The target was peptide chain release factor 2 from Bacillota.

Target sequence: MNKIRRKSLAEVKEQIEAIKDTLQELLDEEQEYLDNIPENMQSSERYEKAEEAVSALEDAVSSLEDAVDNIDTAIE

Starting antibody Fv: VH: QVQLVQSGAEVKKPGASVKVSCKASGYTFTKLRIHWVRQAPGQGLEWMGYINPKDGQAKYNEKFKGKATMTSDTSASTAYMELSSLRSDDTAVYYCARRKKPGARGLAYWGQGTTVTVSS VL: DIVMTQSPSTLSASVGDRVTITCKASQSINKYLAWYQQKPGKAPKLLISDATKLQSGVPSRFSGSGSGTEFTLTISSLQPDDFATYFCQQYYSSPWTFGQGTKLEIK

Backbone model:
Amino acid sequence: MNKIRRKSLAEVKEQIEAIKDTLQELLDEEQEYLDNIPENMQSSERYEKAEEAVSALEDAVSSLEDAVDNIDTAIE
Amino acid sequence: QVQLVQSGAEVKKPGASVKVSCKASGYTFTKLRIHWVRQAPGQGLEWMGYINPKDGQAKYNEKFKGKATMTSDTSASTAYMELSSLRSDDTAVYYCARRKKPGARGLAYWGQGTTVTVSS
Amino acid sequence: DIVMTQSPSTLSASVGDRVTITCKASQSINKYLAWYQQKPGKAPKLLISDATKLQSGVPSRFSGSGSGTEFTLTISSLQPDDFATYFCQQYYSSPWTFGQGTKLEIK
Repeated sequence: MNKIRRKSLAEVKEQIEAIKDTLQELLDEEQEYLDNIPENMQSSERYEKAEEAVSALEDAVSSLEDAVDNIDTAIE
Repeated sequence: QVQLVQSGAEVKKPGASVKVSCKASGYTFTKLRIHWVRQAPGQGLEWMGYINPKDGQAKYNEKFKGKATMTSDTSASTAYMELSSLRSDDTAVYYCARRKKPGARGLAYWGQGTTVTVSS
Repeated sequence: DIVMTQSPSTLSASVGDRVTITCKASQSINKYLAWYQQKPGKAPKLLISDATKLQSGVPSRFSGSGSGTEFTLTISSLQPDDFATYFCQQYYSSPWTFGQGTKLEIK
């Protein structure tokens, strides 16, 4: 892999890390929403959808971490 | 009430393998990843990875790739970690743990630990 | 890997003392840090998540502060039950890493 391509991939990696940090903040907001739902409402559709959203956002963050790891492997 | 109950202590010889179980109860098993953490005698804690029972996918700390295999059996609500090609420096207590809720941070529920001793 | 460094490694204190344990990250981890207590032969117990969030059932004498690279755990008035080893842990990026531990001993 040439020097120019290594540099371009490093720049892509930085952009993904920034997006991941933003996504993590949105996940924190959804988690806070979930945490503020009263215990007596935790069988509700609202609660279930919030749980699903949090779980999906966790998976999205994990996928971005994997992408970063794969880019690191490529530019070794 | 959430519980993680692990299999009992194991004594193994170098070159053998061991499979540690972690039976979960008190929640929907597929909603949360099961993490594995080890602690060598007199040492600190090391995160080994997790298994996601929802889809059977595992994520490993690179240090333990090829050493550990993490799986789950949803019908038994049980997570497993198999250690292969055991060496004396694999001697440790192995914990399973999970977060409090989806997206919550930190490992709130822990198994009692499984001591694996590797000696010749 | 993000290295978590705790200080001190061992702390001797008396019942009623105010104790502070520090944890430094080798790079910014935002607020994504937990504190655990561990007694001999027992699993770790989560005390604090996200640097400052006290877990349910944990006494209010425990508190956490910090963000970025430097974090503290404070016990405002040490009780006999608090003699244990304390670990910090980052969950900002994989692999998750723990500090080496701080053993809190009776003076």

Every structure and effect on binding described here was predicted by computer, and none was measured.

Round 1 combined heavy-chain R33->Y and G103->Q with light-chain S93->R (each chain is numbered sequentially). R33 had formed a salt bridge with target D59, the G103 backbone had hydrogen-bonded to target Q31 and E58, and S93 had grazed target K20 and E65. The variant ranked worse than the starting design, which remained the current lead. It could not be placed reliably, perhaps because a charge pair was lost or glutamine crowded the space around glycine.

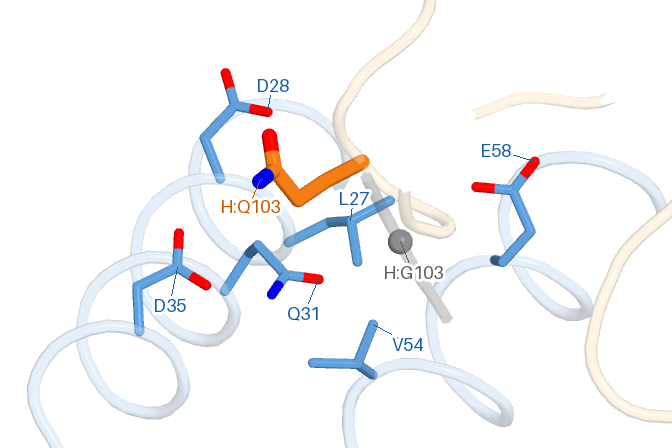
Heavy-chain G103->Q near target Q31 and E58, with the old side chain gray, the new one orange and target residues blue. Only one of the repeated predictions is pictured each time, with dashes for its possible hydrogen bonds; some don't hold up in repeat predictions, and the text doesn't count them.

Round 2 paired heavy-chain R33->L, at the bridge to target D59, with light-chain Y32->F. Y32 had rested against target Q24 and D28, hydrogen-bonding to the latter. A large predicted loss followed, with no dependable binding geometry. Both replacements stripped away polar groups facing aspartates, a plausible cause.

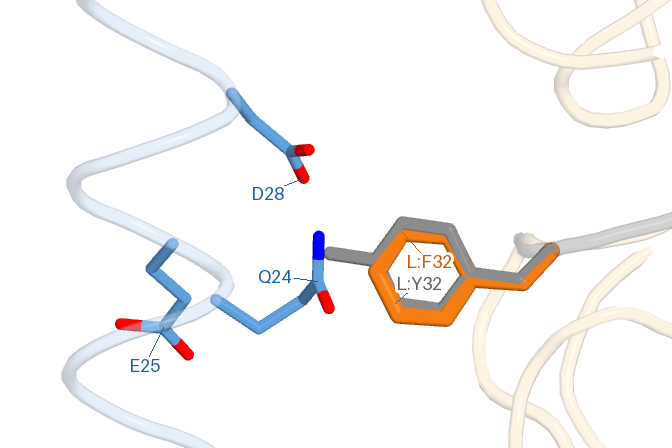
Light-chain Y32->F, overlaid on the earlier pose beside target Q24 and D28.

Round 3 introduced heavy-chain K31->R and K101->R and light-chain K53->T. K31 had formed a salt bridge with target E51, and the other lysines with target D35. The design underperformed in silico, and its placement was uncertain. Arginine preserves positive charge, so its bulkier tip or the charge removed from K53 may have been responsible.

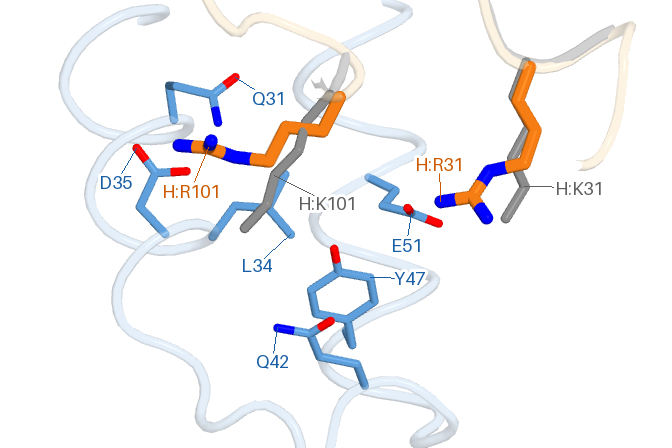
Heavy-chain K101->R and K31->R, overlaid near target D35 and E51.

In round 4, heavy-chain K31->N accompanied light-chain Y32->H and Y92->R. K31 had paired with target E51, Y32 had contacted target Q24 and D28, and Y92 had packed against and hydrogen-bonded to target D21. This combination ranked far worse and yielded no trustworthy pose. Losing both tyrosines along with a salt bridge probably removed too much support.

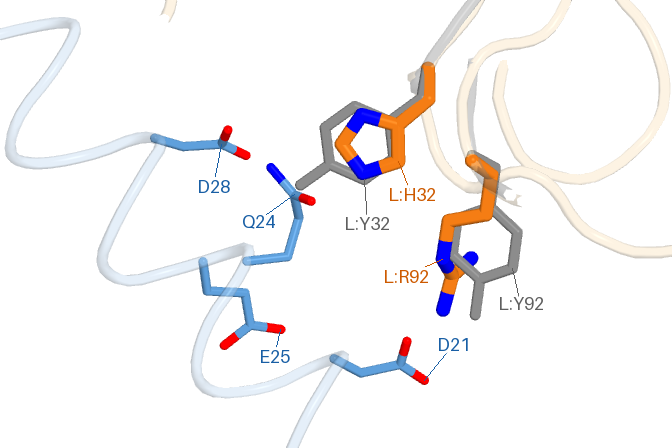
Light-chain Y92->R and Y32->H, overlaid near target D21, Q24 and D28.

Round 5 made the heavy-chain replacements R33->D, Y50->N and G103->L. Y50 had hydrogen-bonded to target S62, near the contacts of R33 with target D59 and G103 with target Q31 and E58. The set was predicted to weaken binding greatly. No reliable contacts emerged, but an aspartate facing D59 would be expected to turn attraction into repulsion.

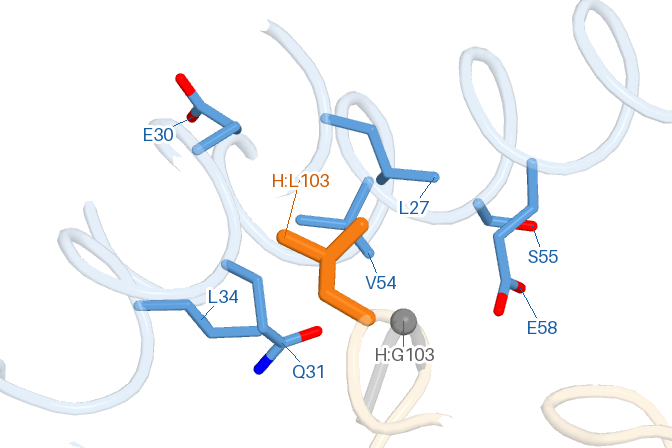
Heavy-chain G103->L, overlaid among target Q31, V54 and E58.

Round 6 altered the third heavy-chain binding loop with P102->F, G103->T and R105->T. P102 had lightly touched a target patch including Q31, V54 and E58, beside the G103 backbone bonds, while R105 had formed a salt bridge with target D28. The result was a predicted loss without a clear pose. Added bulk and the removal of proline and glycine may have reshaped the loop.

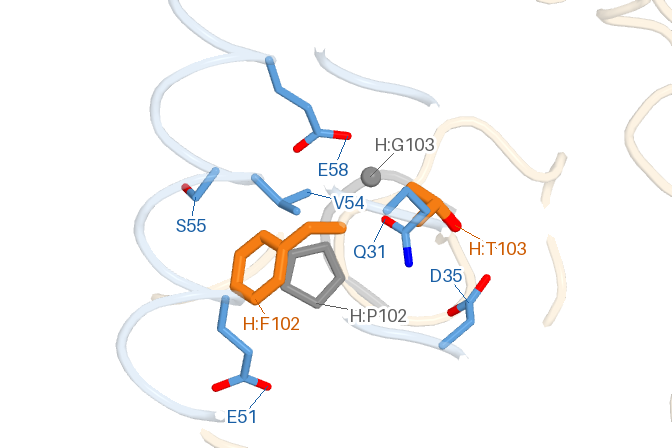
Heavy-chain P102->F and G103->T, overlaid near target Q31, V54 and E58.

Round 7 joined heavy-chain G103->Y, at the backbone contact with target Q31 and E58, to light-chain S94->N, where serine had skimmed target E65. The pair ranked worse, leaving the new contacts uncertain. Glycine permits close approaches and unusual backbone angles, which tyrosine may have prevented.

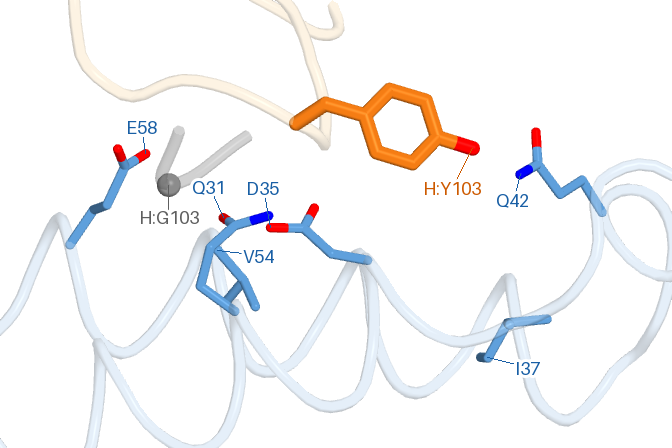
Heavy-chain G103->Y, overlaid near target Q31, D35 and E58.

Round 8 tested heavy-chain P102->V and light-chain S93->Y, at positions only loosely touching the target around V54 and K20, respectively. The ranking was essentially unchanged, so the starting design stayed the current lead. V102 packed against target D35 and Y93 against target K20, while heavy-chain K101 switched from target D35 to E51 and G103 lost its bond to target E58. Gains and losses apparently cancelled.

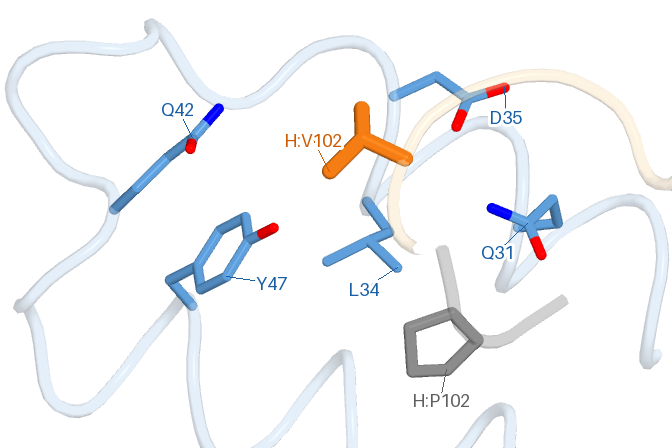
Heavy-chain P102->V near target L34 and D35, with the old binder overlaid on the new pose.

Round 9 applied heavy-chain K31->H and R33->Y to the salt bridges with target E51 and D59. The variant underperformed in silico and lacked a convincing pose. Tyrosine is neutral and histidine mostly so, which likely reduced attraction to these acidic residues.

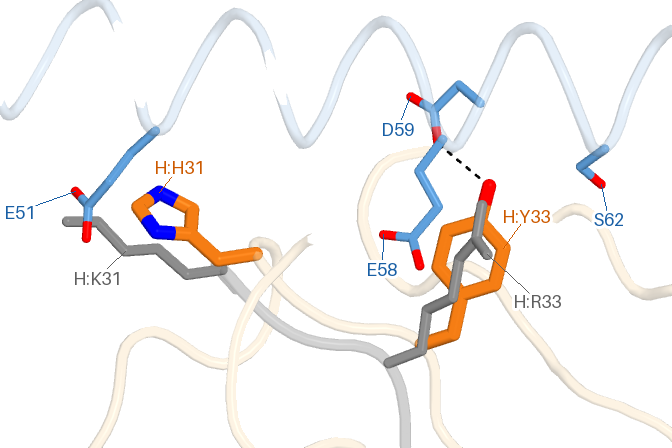
Heavy-chain R33->Y and K31->H with target E51 and D59.

Round 10 combined heavy-chain R105->H with light-chain S94->T. R105 had paired with target D28, whereas S94 had scarcely reached target E65. This design outperformed the start in silico and became the current lead. H105 only brushed target Q24 and D28, but T94 hydrogen-bonded to E65 through both backbone and side chain. Those bonds may have outweighed the lost salt bridge.

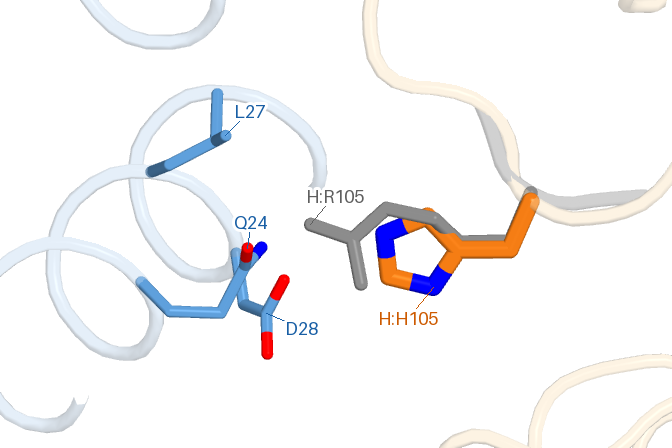
Heavy-chain R105->H beside target Q24 and D28.

Round 11 added heavy-chain R99->G and P102->V, together with the reversal H105->R. R99 had formed a salt bridge with target E58, while P102 and H105 had made only glancing contacts. A large predicted gain made this the current lead, with light-chain T94 retained.

G99 had no steady target contact, but V102 packed against target V54 and S55 and hydrogen-bonded through its backbone to target Q31. R105 now hydrogen-bonded to target Q24, and heavy-chain R33 to target S62. Since V102 had brought no net gain in round 8 alongside a different partner, glycine may have let the loop seat it better, although no replacement was isolated.

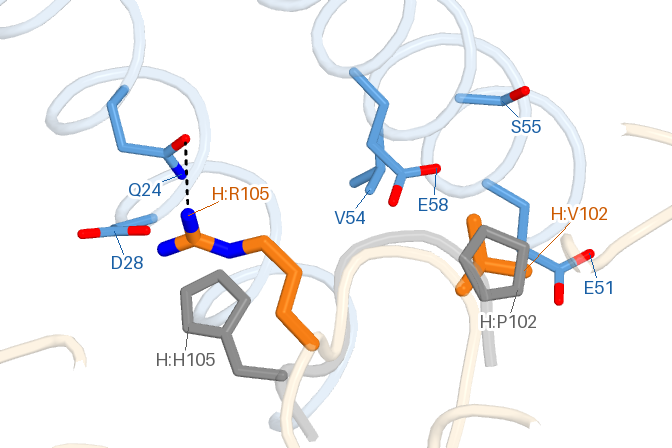
Heavy-chain P102->V and H105->R with target Q24, V54 and S55.

Round 12 brought together heavy-chain G103->H and light-chain Y92->N and T94->Y. G103 had lain loosely against target Q31, V54 and E58, while Y92 and T94 had hydrogen-bonded to target D21 and E65, respectively. The variant ranked far worse than the current lead and could not be positioned with confidence. Crowding at glycine and disrupted light-chain bonds were both possible causes.

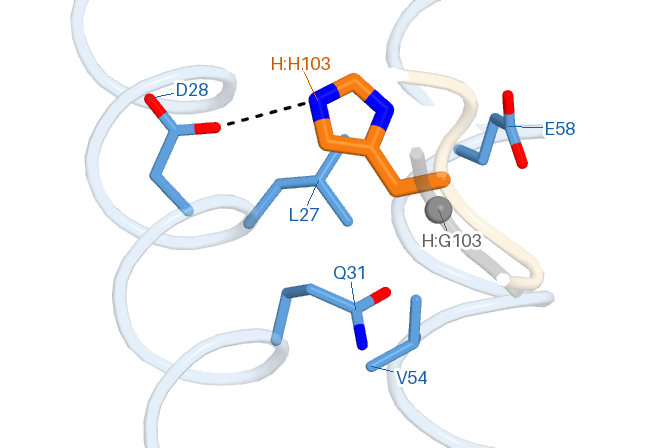
Heavy-chain G103->H among target Q31, V54 and E58.

In round 13, heavy-chain R105->H and light-chain T94->F replaced residues hydrogen-bonded to target Q24 and E65, respectively. Binding was predicted to weaken. The antibody adopted a different pose, with H105 bonding to target E65 and F94 lying against target D69 and D72. Phenylalanine, large and lacking a hydroxyl, probably could not fill the role of threonine.

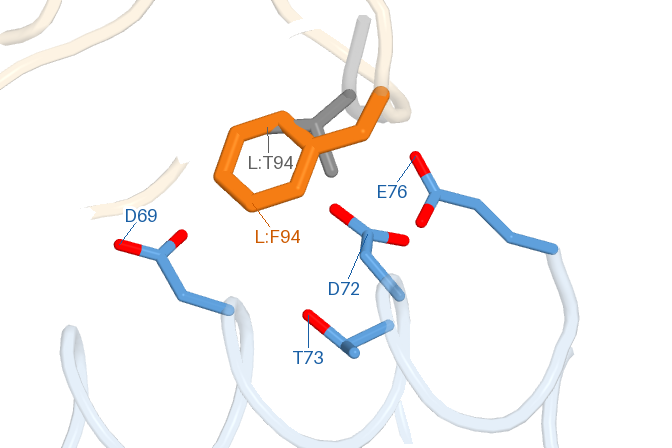
Light-chain T94->F near target D69 and D72, with the old binder overlaid on the new pose.

Round 14 introduced heavy-chain A104->K and light-chain Y92->K. A104 had grazed target Q31, and Y92 had packed against and bonded to target D21. The variant ranked about level with the current lead and was not kept. K104 formed a salt bridge with target D35, and K92 with D21, though close to the positive target K20. That repulsion and the cost of drawing charges out of water may have offset the new pairs.

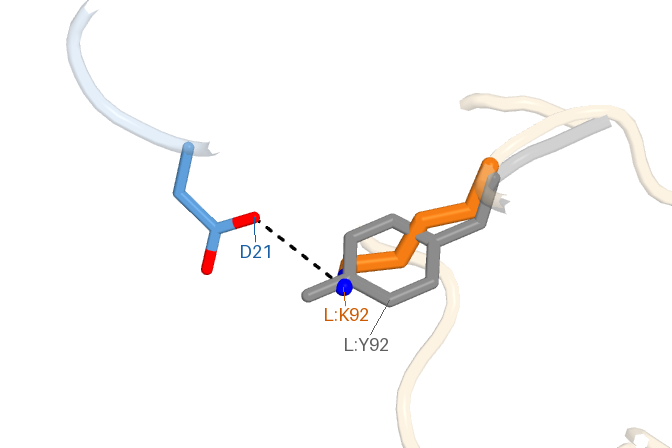
Light-chain Y92->K beside target D21.

Round 15 combined heavy-chain K101->R with light-chain Y92->K and T94->S, at contacts with target D35, D21 and E65, respectively. A predicted loss resulted. R101 kept the D35 salt bridge and K92 paired with D21, but S94 hardly reached E65. The methyl group of threonine may have supplied packing and oriented its hydroxyl, though the other replacements could also have contributed.

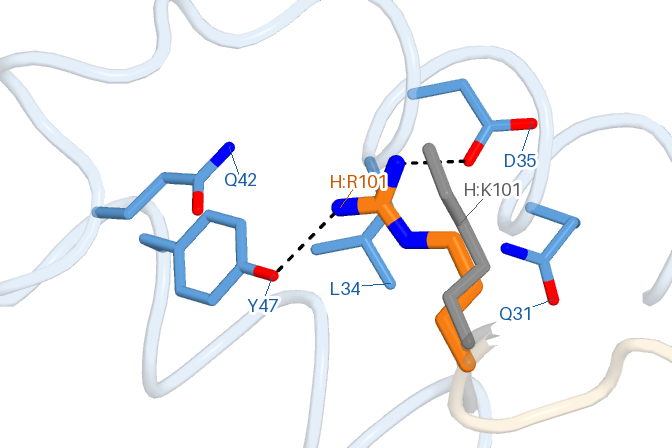
Heavy-chain K101->R near target Q31 and D35.

Round 16 tried heavy-chain Y50->S and light-chain T94->K, where the old residues had hydrogen-bonded to target S62 and E65. The design underperformed in silico. K94 formed a salt bridge with E65, but S50 made no lasting contact, and heavy-chain R33 lost its bond to S62. Serine was presumably too short, and the new charge pair did not appear to compensate.

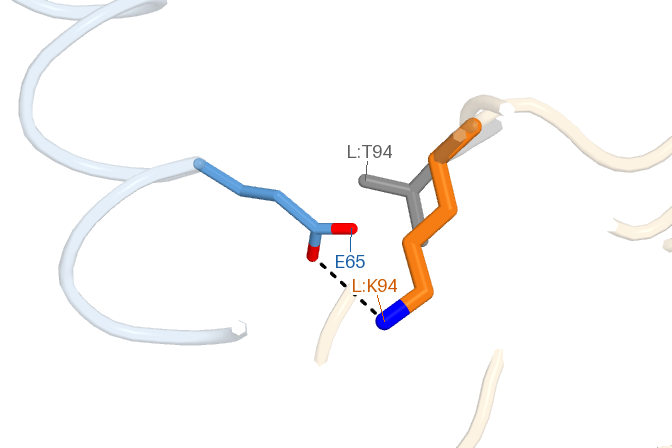
Light-chain T94->K beside target E65.

Round 17 made heavy-chain V102->L and R105->Y. Valine had contacted target Q31, V54 and S55, and arginine had bonded to target Q24. The predicted loss was large. In a different pose, L102 lay against target E58 and S62, and Y105 against target K20 and E65. The longer leucine or the rigid ring may have been incompatible with the earlier fit.

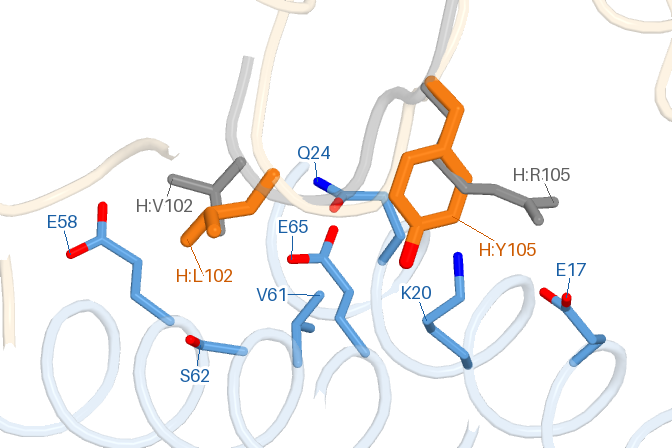
Heavy-chain V102->L and R105->Y near target K20, E58, S62 and E65, with the old binder overlaid.

Round 18 combined heavy-chain K101->R and R105->L with light-chain T52->S. K101 had paired with target D35 and R105 had bonded to target Q24, while T52 had no consistent contact. The variant ranked worse. R101 retained the salt bridge, but L105 merely brushed Q24, and the pose shifted, breaking the bond between heavy-chain Y50 and target S62. The leucine side chain cannot hydrogen-bond, which may have contributed.

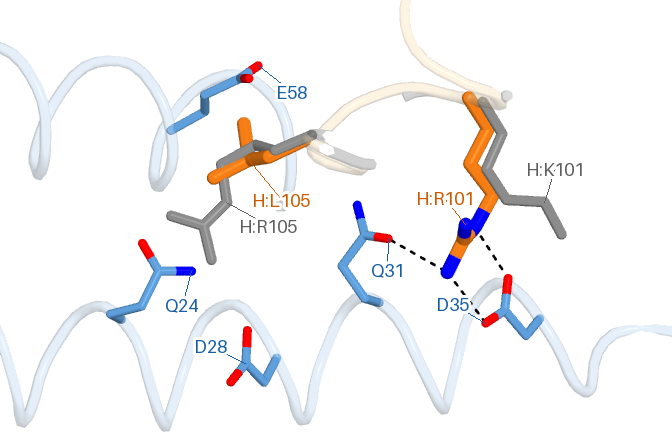
Heavy-chain K101->R and R105->L with target Q24 and D35.

The best design came from round 11 and differed from the start by heavy-chain R99->G and P102->V and light-chain S94->T. It ranked far better than the start, with a moderately confident predicted interface.

Final antibody Fv: VH: QVQLVQSGAEVKKPGASVKVSCKASGYTFTKLRIHWVRQAPGQGLEWMGYINPKDGQAKYNEKFKGKATMTSDTSASTAYMELSSLRSDDTAVYYCARGKKVGARGLAYWGQGTTVTVSS VL: DIVMTQSPSTLSASVGDRVTITCKASQSINKYLAWYQQKPGKAPKLLISDATKLQSGVPSRFSGSGSGTEFTLTISSLQPDDFATYFCQQYYSTPWTFGQGTKLEIK

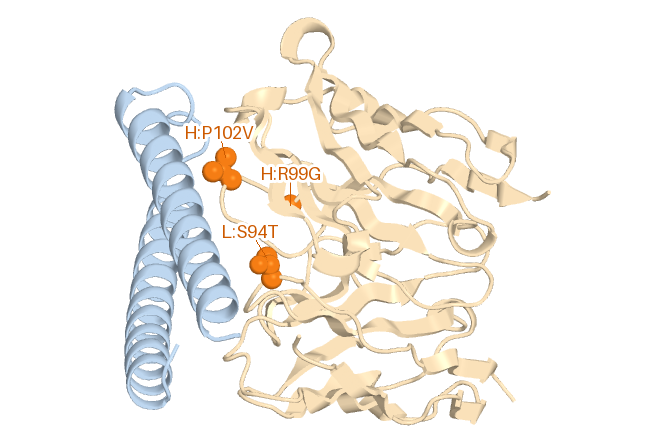
The final complex, with the target pale blue, the binder pale orange and side chains that differ from the start as orange spheres.

Against these acidic helices, the predictions favored well-placed positive side chains: heavy-chain K31 at target E51, R33 and K54 at target D59, K59 at target D66 and D69, and K101 at target D35, plus light-chain K31 at target D28. More charge was not automatically useful, since extra lysines brought no predicted gain and the best design gave up a salt bridge to target E58.

They also favored hydrogen-bonding side chains of the right reach: heavy-chain Y50 and R105 at target S62 and Q24, and light-chain Y32, Y92 and T94 at target D28, D21 and E65. The third heavy-chain loop fared best with glycines at 99 and 103 and a compact valine at 102 against target V54 and S55. Although replacements were always tested in groups, the predictions argued against adding a side chain at heavy-chain G103, removing the positive charge of heavy-chain R33, exchanging heavy-chain K101 for arginine, or giving up light-chain Y32 or T94.